Replacements in a minibinder against a flagellar basal-body/hook protein

The target is a flagellar basal-body/hook protein C-terminal domain-containing protein from Rhodospirillales, possibly just one domain of it.

Target sequence: MSIETSIQIALSGLAVATQRMTNTAHNTANIHSPAGAPEAAADGTGRERKFLPLDVVSIASDKVGANTVSKVRNPAVVNRYDPSAADSDEQGMVVRGNVSHTAESIALVIAYRQFQSNLTALRIANEMSQSTLDIKS

Starting binder sequence: QSLTIEEPDYTVYIRDVKDDGLELILVVYYNKETKEIDYVIEQSEDGKLEENSPEAYEKAKEVVKEEQ

Co-folded model of the target and the binder:
Amino acid sequence: MSIETSIQIALSGLAVATQRMTNTAHNTANIHSPAGAPEAAADGTGRERKFLPLDVVSIASDKVGANTVSKVRNPAVVNRYDPSAADSDEQGMVVRGNVSHTAESIALVIAYRQFQSNLTALRIANEMSQSTLDIKS
Amino acid sequence: QSLTIEEPDYTVYIRDVKDDGLELILVVYYNKETKEIDYVIEQSEDGKLEENSPEAYEKAKEVVKEEQ
Repeated sequence: MSIETSIQIALSGLAVATQRMTNTAHNTANIHSPAGAPEAAADGTGRERKFLPLDVVSIASDKVGANTVSKVRNPAVVNRYDPSAADSDEQGMVVRGNVSHTAESIALVIAYRQFQSNLTALRIANEMSQSTLDIKS
Repeated sequence: QSLTIEEPDYTVYIRDVKDDGLELILVVYYNKETKEIDYVIEQSEDGKLEENSPEAYEKAKEVVKEEQ
């Protein structure tokens, strides 16, 4: 494996880790947000934004480095009891994203550790590139 | 090491913190609307996550002060 390939693998890993951290933070930030497909706003000012949780999923590939796609979580939404919510129905039920605070917190820390690991790998590859150049001279 | 993630309603700070020589992870969800910290997560030495512990909350206040 060449030094250049090792650098590309590390950069790809940084990108994936960043995507996973951003996704997890986004899911947690929207745990109380109205969820589902966008709908017309009640006051006619446009479309009401709705939240859909995504997962970052690894895929098999011939390409060097990490390869992922984003998928809508299945199930994407759940019903919760919250009669104080502005969007609750007559039974006090709301529709929210299928987000567990605990699961998202675990995923965030794992992704952060992955980010740190890829930074270390990149640093090592850069050091090896400098050592190889010195030897040749 | 530090990382910050911006969301419409939250700023999320991720920080390495040291406590008695141990390197721990602190995650702070700062609510931009209320200007309060809604969630604090700290990884303990054994790798478990604790939410909203009083000690973690005090560390999170310091992080928010430094970033503002």

All structures and effects described here come from a structural model and remain unverified predictions.

Variant 1. I5F/I25Q alters binder I5, which lies in strand 1 against target M21, T22 and A25, and binder I25, which lies in strand 3 against target Y112 and R113. The pair is expected to hurt badly, and the starting design remains the parent sequence. No reliable complex emerges. Phenylalanine may crowd the first site, or polar glutamine may cover the target's aromatic ring poorly at the second.

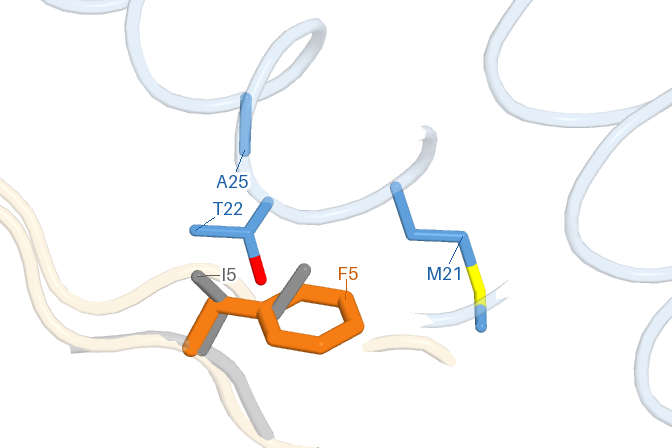
I5F near target M21, T22 and A25, overlaid on the parent's pose, with the old side chain gray, the new one orange and target residues blue. Here and below, any dashes link polar atoms that lie close in one sampled model; a bond that most other predictions lack is treated as absent in the text.

Variant 2. E23Q/L49K replaces binder E23, at the fringe of target R113, and L49, which contacts target S105, I106 and V109 from strand 5. The modelled interaction gets weaker, so the parent sequence stays. The binder's placement becomes uncertain. A plausible cause is that lysine brings a charge to a largely nonpolar patch, though its effect is not separated from that of E23Q.

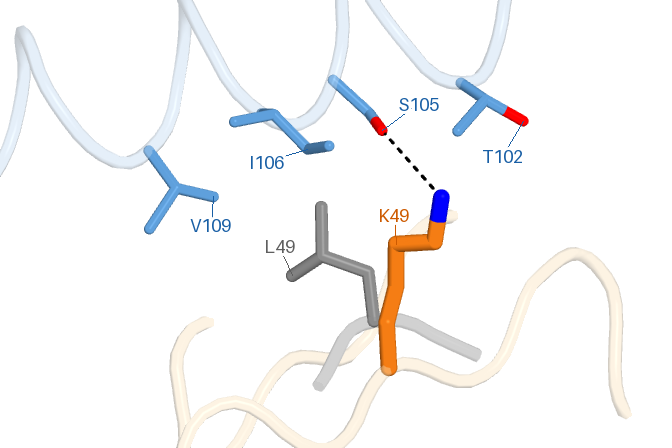
L49K beside target T102, S105, I106 and V109.

Variant 3. In the parent sequence, E7 hydrogen-bonds to target H26 and touches A29, I41 rests against target H101 and S105, and Q43 hydrogen-bonds to target R113. Replacing them with E7D/I41L/Q43D is expected to hurt, and the set is dropped. The model settles on no clear arrangement. Both aspartates are shorter than the residues they replace, so lost reach may matter, as may leucine's different branching.

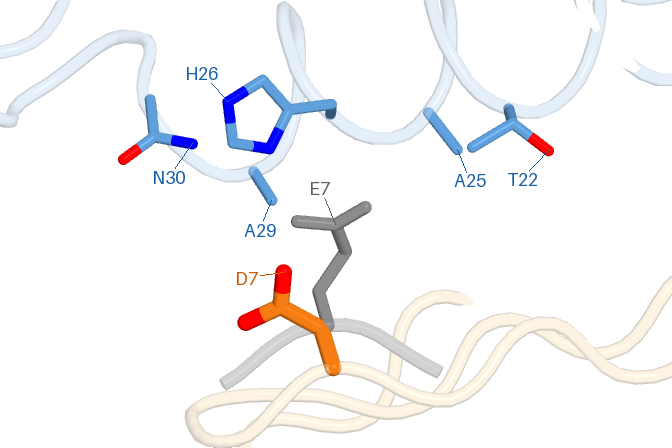
E7D near target T22, A25, H26, A29 and N30, overlaid on the parent's pose.

Variant 4. Y10F/D16Y changes two residues of binder strand 2: Y10 touches target A29, and D16 hydrogen-bonds to target Y112 and Q116. The modelled interaction gets much weaker, and neither replacement is kept. New contacts cannot be assigned with confidence. A tyrosine at 16 may be too bulky beside target Y112, and the loss of the Y10 hydroxyl could also contribute.

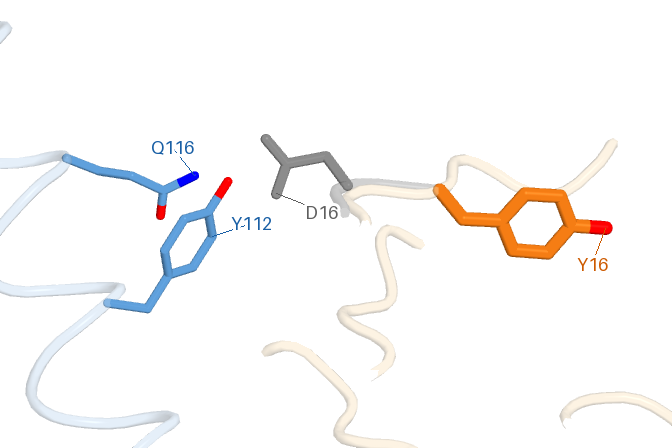
D16Y with target Y112 and Q116, overlaid on the parent's pose.

Variant 5. E33K/I41V combines a loop position, binder E33, which has no lasting contact with the target, and I41 of strand 4, which meets target H101 and S105. This is expected to help, and the variant becomes the parent sequence. K33 remains off the interface, while V41 touches only S105. Binder Y29 gains a hydrogen bond to target S105 and E51 gains one to target T102, while Y39 loses its bond to target H32. The smaller valine may let its neighbours settle differently, but the charge reversal could share the credit.

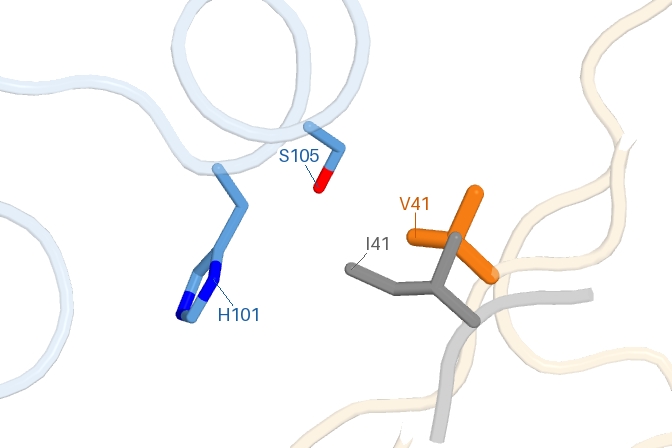
I41V next to target H101 and S105.

Variant 6. Binder V12 sits against target A25, and D16 still bonds to target Y112 and Q116. With V12L/D16G, the modelled interaction gets far weaker, and the parent sequence is unchanged. The complex is poorly defined. Leucine may need more room than the close approach to A25 allows, while glycine gives up the aspartate's hydrogen bonds; this pair alone cannot distinguish the two effects.

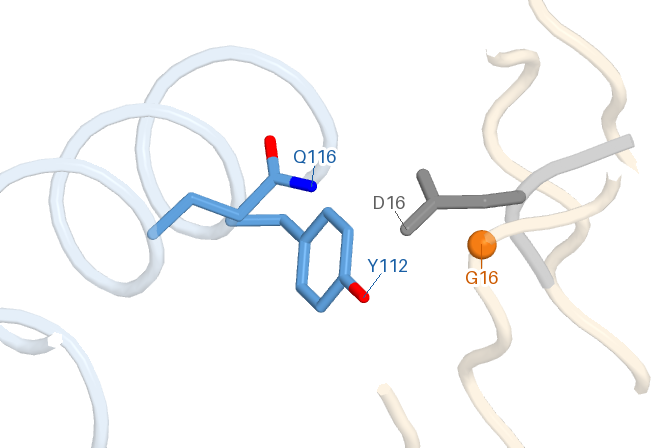
D16G beside target Y112 and Q116.

Variant 7. L3F/Y29L acts on binder L3, nestled among target M21, Y112 and F115, and on Y29, which touches target T28 and hydrogen-bonds to S105. The replacements are expected to hurt severely and are discarded. The model cannot place this binder reliably. Phenylalanine may overfill a nonpolar site that suits leucine, and leucine at 29 lacks both the reach and the hydroxyl of tyrosine.

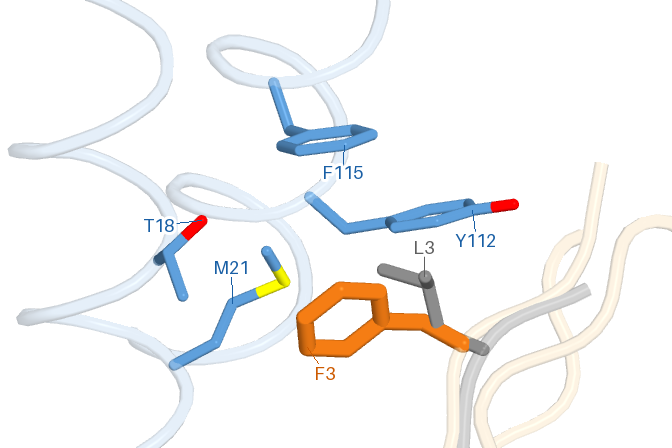
L3F among target T18, M21, Y112 and F115.

Variant 8. Y10W/I25F enlarges binder Y10, next to target A29, and I25, next to target Y112 and R113. A much weaker modelled interaction follows, leaving the parent sequence in place. No dependable binding arrangement is found. Either larger ring could hold the binder's sheet away from the target's helices. Position 25 has now fared badly with both a polar and an aromatic residue, although never on its own.

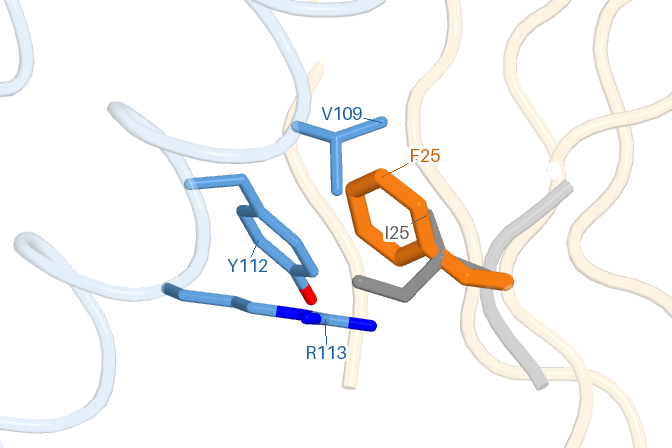
I25F near target V109, Y112 and R113.

Variant 9. Q1H/Y39D/E51N replaces binder Q1, which grazes target Y112, F115, Q116 and L119; Y39, which lies against target H101; and E51, which hydrogen-bonds to target T102. The combination is expected to hurt greatly and is not carried forward. Its position on the target is unresolved. Removing the ring at 39 and shortening the side chain at 51 may leave the H101 and T102 region poorly covered.

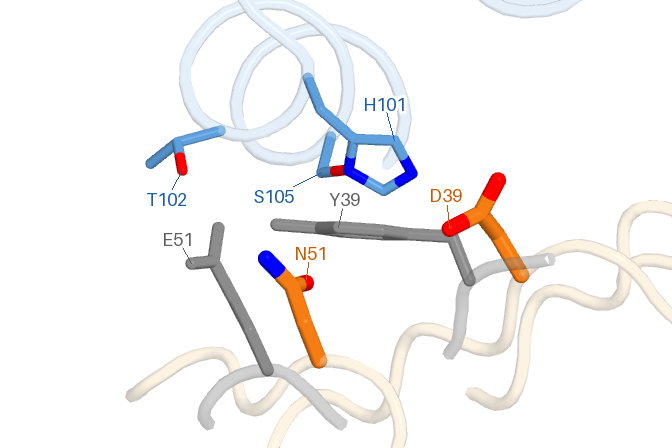
Y39D and E51N with target H101, T102 and S105.

Variant 10. D16G/E23Q/L49I removes the binder aspartate bonded to target Y112 and Q116, neutralizes E23, now without a persistent contact, and reshapes L49, which touches target I106. The modelled interaction gets stronger, making this the new parent sequence. G16 only brushes Y112, Q23 forms a backbone hydrogen bond with target R113, and I49 reaches both I106 and V109. Binder Y29 exchanges its bond to target S105 for contact with A25, while Y39 adds contact with target T28 and a bond to the H101 backbone.

A small shift of the sheet may explain these gains, which belong to the set as a whole. D16G and E23Q are evidently tolerated here, which points toward V12L and L49K as the likelier problems in variants 6 and 2.

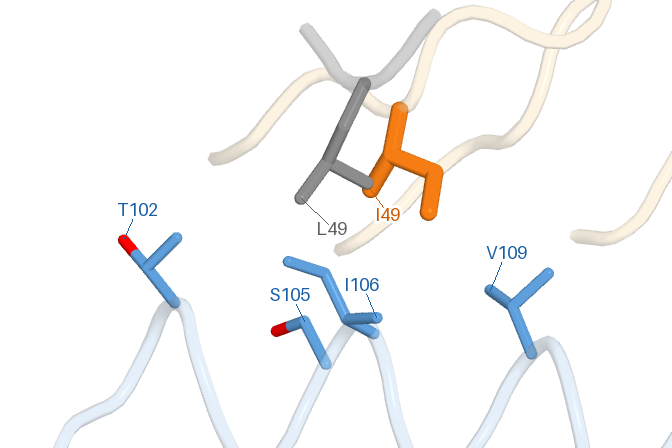
L49I alongside target T102, S105, I106 and V109.

Variant 11. Binder Q1 contacts target Y112, Y10 contacts target A29, and Y29 spans target A25 and T28. Q1F/Y10F/Y29L makes all of them less polar. It is expected to hurt considerably, so the parent sequence holds. The model yields no trustworthy complex. Y10F and Y29L each appear in an earlier large loss, suggesting that nonpolar character alone may not substitute for these tyrosines, though neither is isolated.

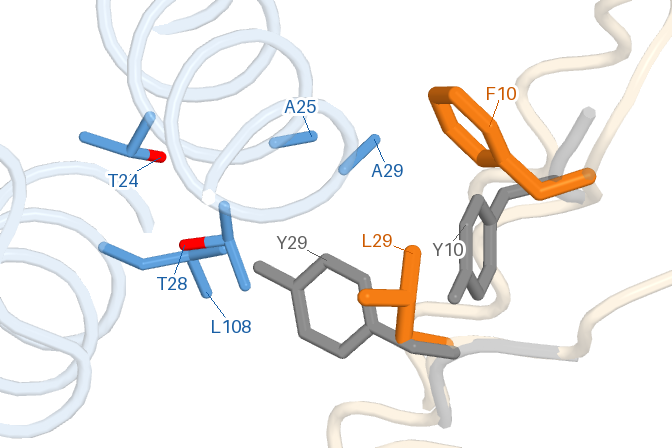
Y29L and Y10F near target T24, A25, T28, A29 and L108, overlaid on the parent's pose.

Variant 12. I5D/I25P/Q43F changes binder I5, against target M21, T22 and A25; I25, against target Y112 and R113; and Q43, which touches target V109 and bonds to R113. The modelled interaction weakens sharply, and the set is abandoned. The binder has no well-defined placement. Each replacement offers a possible cause: aspartate puts charge on a mostly nonpolar patch, proline disrupts strand hydrogen bonding, and phenylalanine cannot reproduce glutamine's bond.

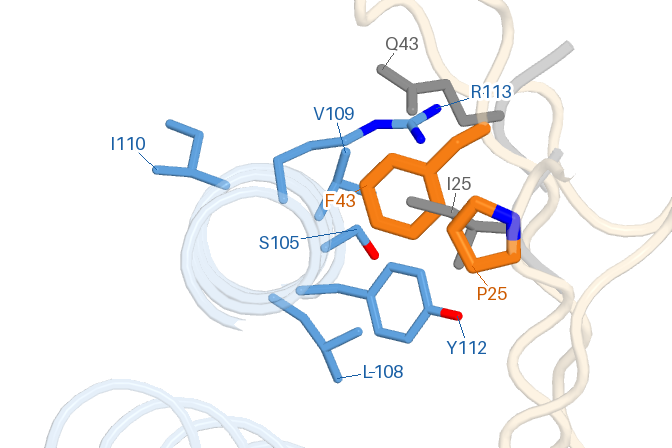
Q43F and I25P with target S105, L108, V109, I110, Y112 and R113, overlaid on the parent's pose.

Variant 13. G16N/E51P adds a side chain at binder G16, which skims target Y112, and replaces E51, which bonds to both the side chain and backbone of target T102. This is expected to hurt, and the parent sequence is retained. N16 hydrogen-bonds to target Y112 and Q116, but P51 only grazes target H101, T102 and S105. Binder Y39 loses its bonds to the H101 backbone and S105 while regaining target H32, and Q1 gains a backbone bond with Y112. The losses around T102 probably outweigh the gains, and proline may also distort strand 5.

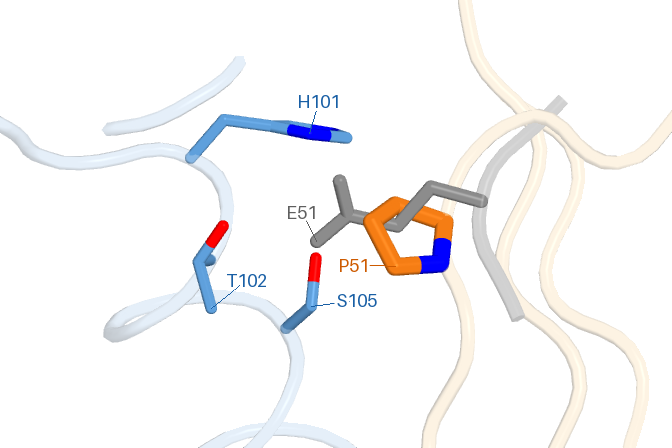
E51P facing target H101, T102 and S105.

Variant 14. Q43D/I49L/P54E involves binder Q43, in contact with target V109 and R113; I49, against target I106 and V109; and P54, a helix residue with no regular target contact. The modelled interaction gets much weaker, and none of these is adopted. No convincing complex forms in the model. Leucine at 49 served in earlier parent sequences, so Q43D or P54E is more suspect. Aspartate might be expected to pair with R113, yet both variants carrying Q43D lose ground, perhaps because it is too short.

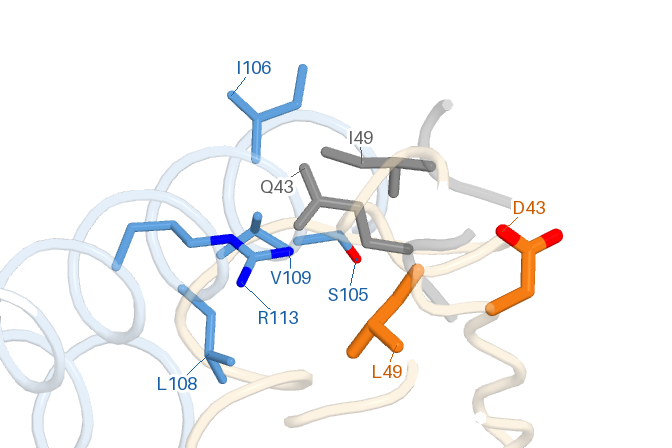
I49L and Q43D near target S105, I106, L108, V109 and R113, overlaid on the parent's pose.

Variant 15. Y10I/I25W takes the ring from binder Y10, beside target A29, and installs one in place of I25, beside target Y112 and R113. The exchange is expected to hurt a great deal and is rejected. The docking is again uncertain. Together with the glutamine, phenylalanine and proline results, this suggests that position 25 needs a compact nonpolar residue suited to a strand, although Y10I may contribute.

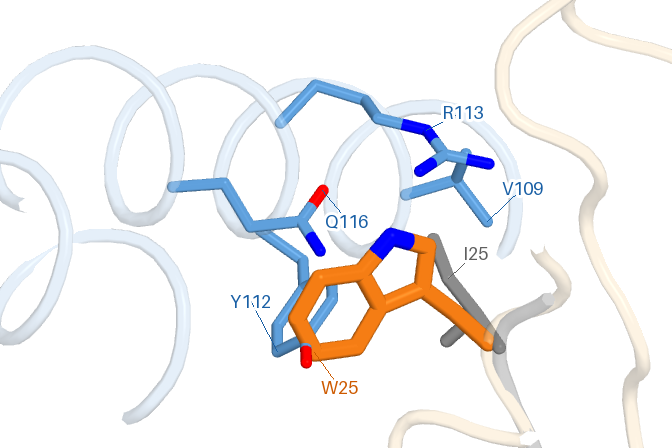
I25W with target V109, Y112, R113 and Q116, overlaid on the parent's pose.

Variant 16. Binder Q23 has a backbone bond with target R113, V41 touches target S105, and E51 bonds to target T102. Under Q23L/V41I/E51R, the modelled interaction stays about the same, and the parent sequence remains. L23 only brushes R113 and Q116, I41 regains target H101, and R51 hydrogen-bonds to H101 and T102. Binder Q1 gains a backbone bond with target Y112, but I14 loses target L108 and Y39 loses its bonds to the H101 backbone and S105. These changes may cancel, and length and hydrogen bonding appear to matter more than charge at 51.

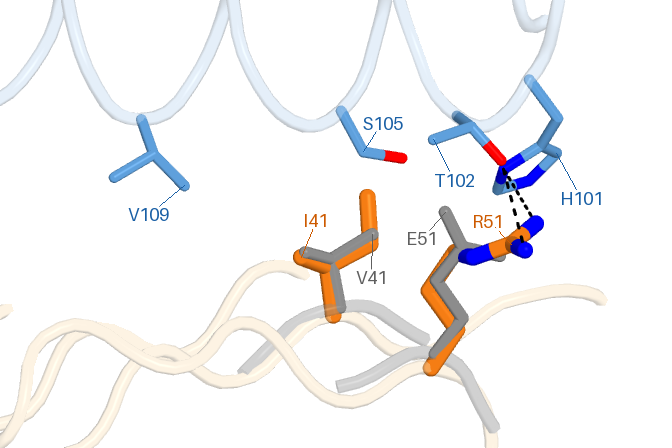
E51R and V41I beside target H101, T102, S105 and V109.

Variant 17. I5L/E7D makes two conservative replacements in binder strand 1, where I5 meets target M21, T22 and A25, and E7 bonds to target H26 and touches A29. They are expected to hurt heavily and are set aside. The model gives no secure placement. Leucine retains isoleucine's size but branches farther from the backbone, so shape may be critical at 5; the shorter acid at 7 may add to the loss.

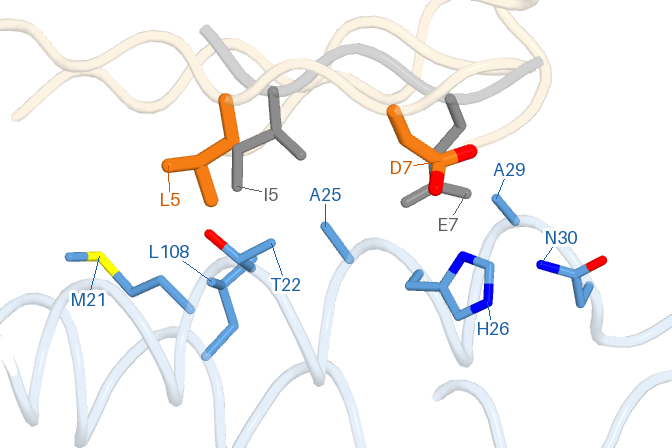
I5L and E7D near target M21, T22, A25, H26, A29, N30 and L108.

Variant 18. E42Y/I49L replaces binder E42, a strand 4 residue making no consistent target contact, and I49, which touches target I106 and V109. The modelled interaction gets stronger, and this variant takes over as the parent sequence. Y42 stays off the interface, L49 contacts only I106, and binder Q1 gains a backbone hydrogen bond with target Y112. These contacts do not readily explain the gain. Tyrosine favors strands and might steady the sheet, but its effect is not isolated.

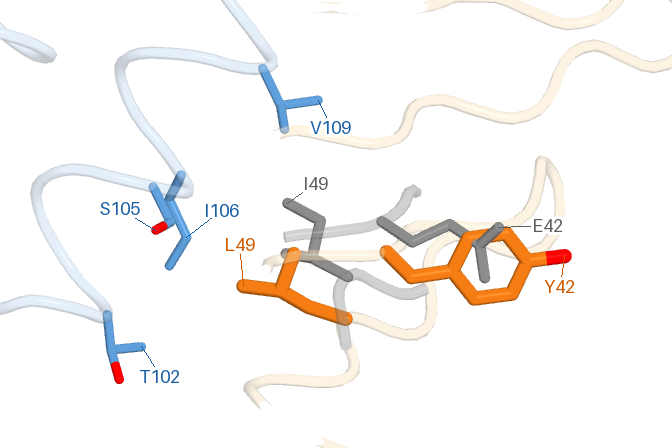
I49L and E42Y, with target T102, S105, I106 and V109.

Variant 19. E7D/Y10L/L22K changes binder E7, against target H26 and A29; Y10, also against A29; and L22, which has no stable target contact. The set is expected to hurt and is not kept. D7 retains the hydrogen bond to H26 but loses its packing, while L10 touches target T28 and A29. Binder Y29 regains its bond to target S105, but Q1 loses its backbone bond with target Y112, L3 loses target F115, and I5 loses target T22. Strand 1 seems to loosen, perhaps through the shorter D7 or an effect of K22 on the fold.

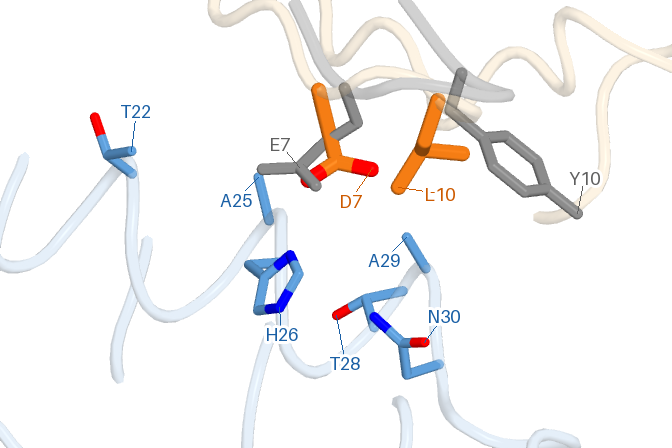
E7D and Y10L among target T22, A25, H26, T28, A29 and N30.

Variant 18 is the best design overall, with a confidently modelled interface and a predicted interaction far stronger than the starting design's. It carries D16G/E23Q/E33K/I41V/E42Y, with position 49 back at leucine.

Final binder sequence: QSLTIEEPDYTVYIRGVKDDGLQLILVVYYNKKTKEIDYVVYQSEDGKLEENSPEAYEKAKEVVKEEQ

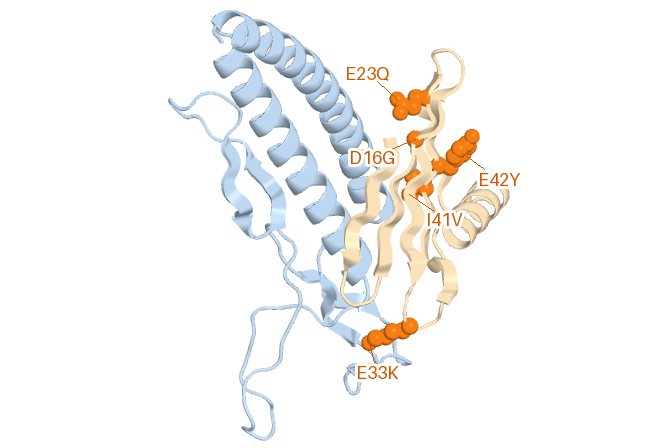
The final complex, with the target pale blue, the binder pale orange and side chains that differ from the start as orange spheres.

The predictions favor a sheet that lays compact nonpolar side chains across this target's helices. Binder L3, I5 and V12 cover target M21, T22, A25 and F115, while I14, I25 and V27 cover target L108, Y112 and R113. Isoleucine is favored at 5 and 25, where every variant with another residue does much worse, and leucine or isoleucine suits 49, against target I106. Valine at 41 accompanies a gain, whereas position 16 can do without a side chain.

Around this core, the model favors tyrosines at binder positions 10, 29 and 39, against target A25, T28, A29 and H101. It also favors long polar residues: glutamate at 7 for target H26, glutamate or possibly arginine at 51 for target T102, and glutamine at 43 near target R113. Binder Q1 and Q23 add backbone bonds with target Y112 and R113. Since replacements always come in groups, individual preferences are inferences, but the predictions argue against extra bulk at 3, 5, 12 and 25, charge at 5 or 49, proline in the strands, and shortening the polar side chains at 7, 43 and 51.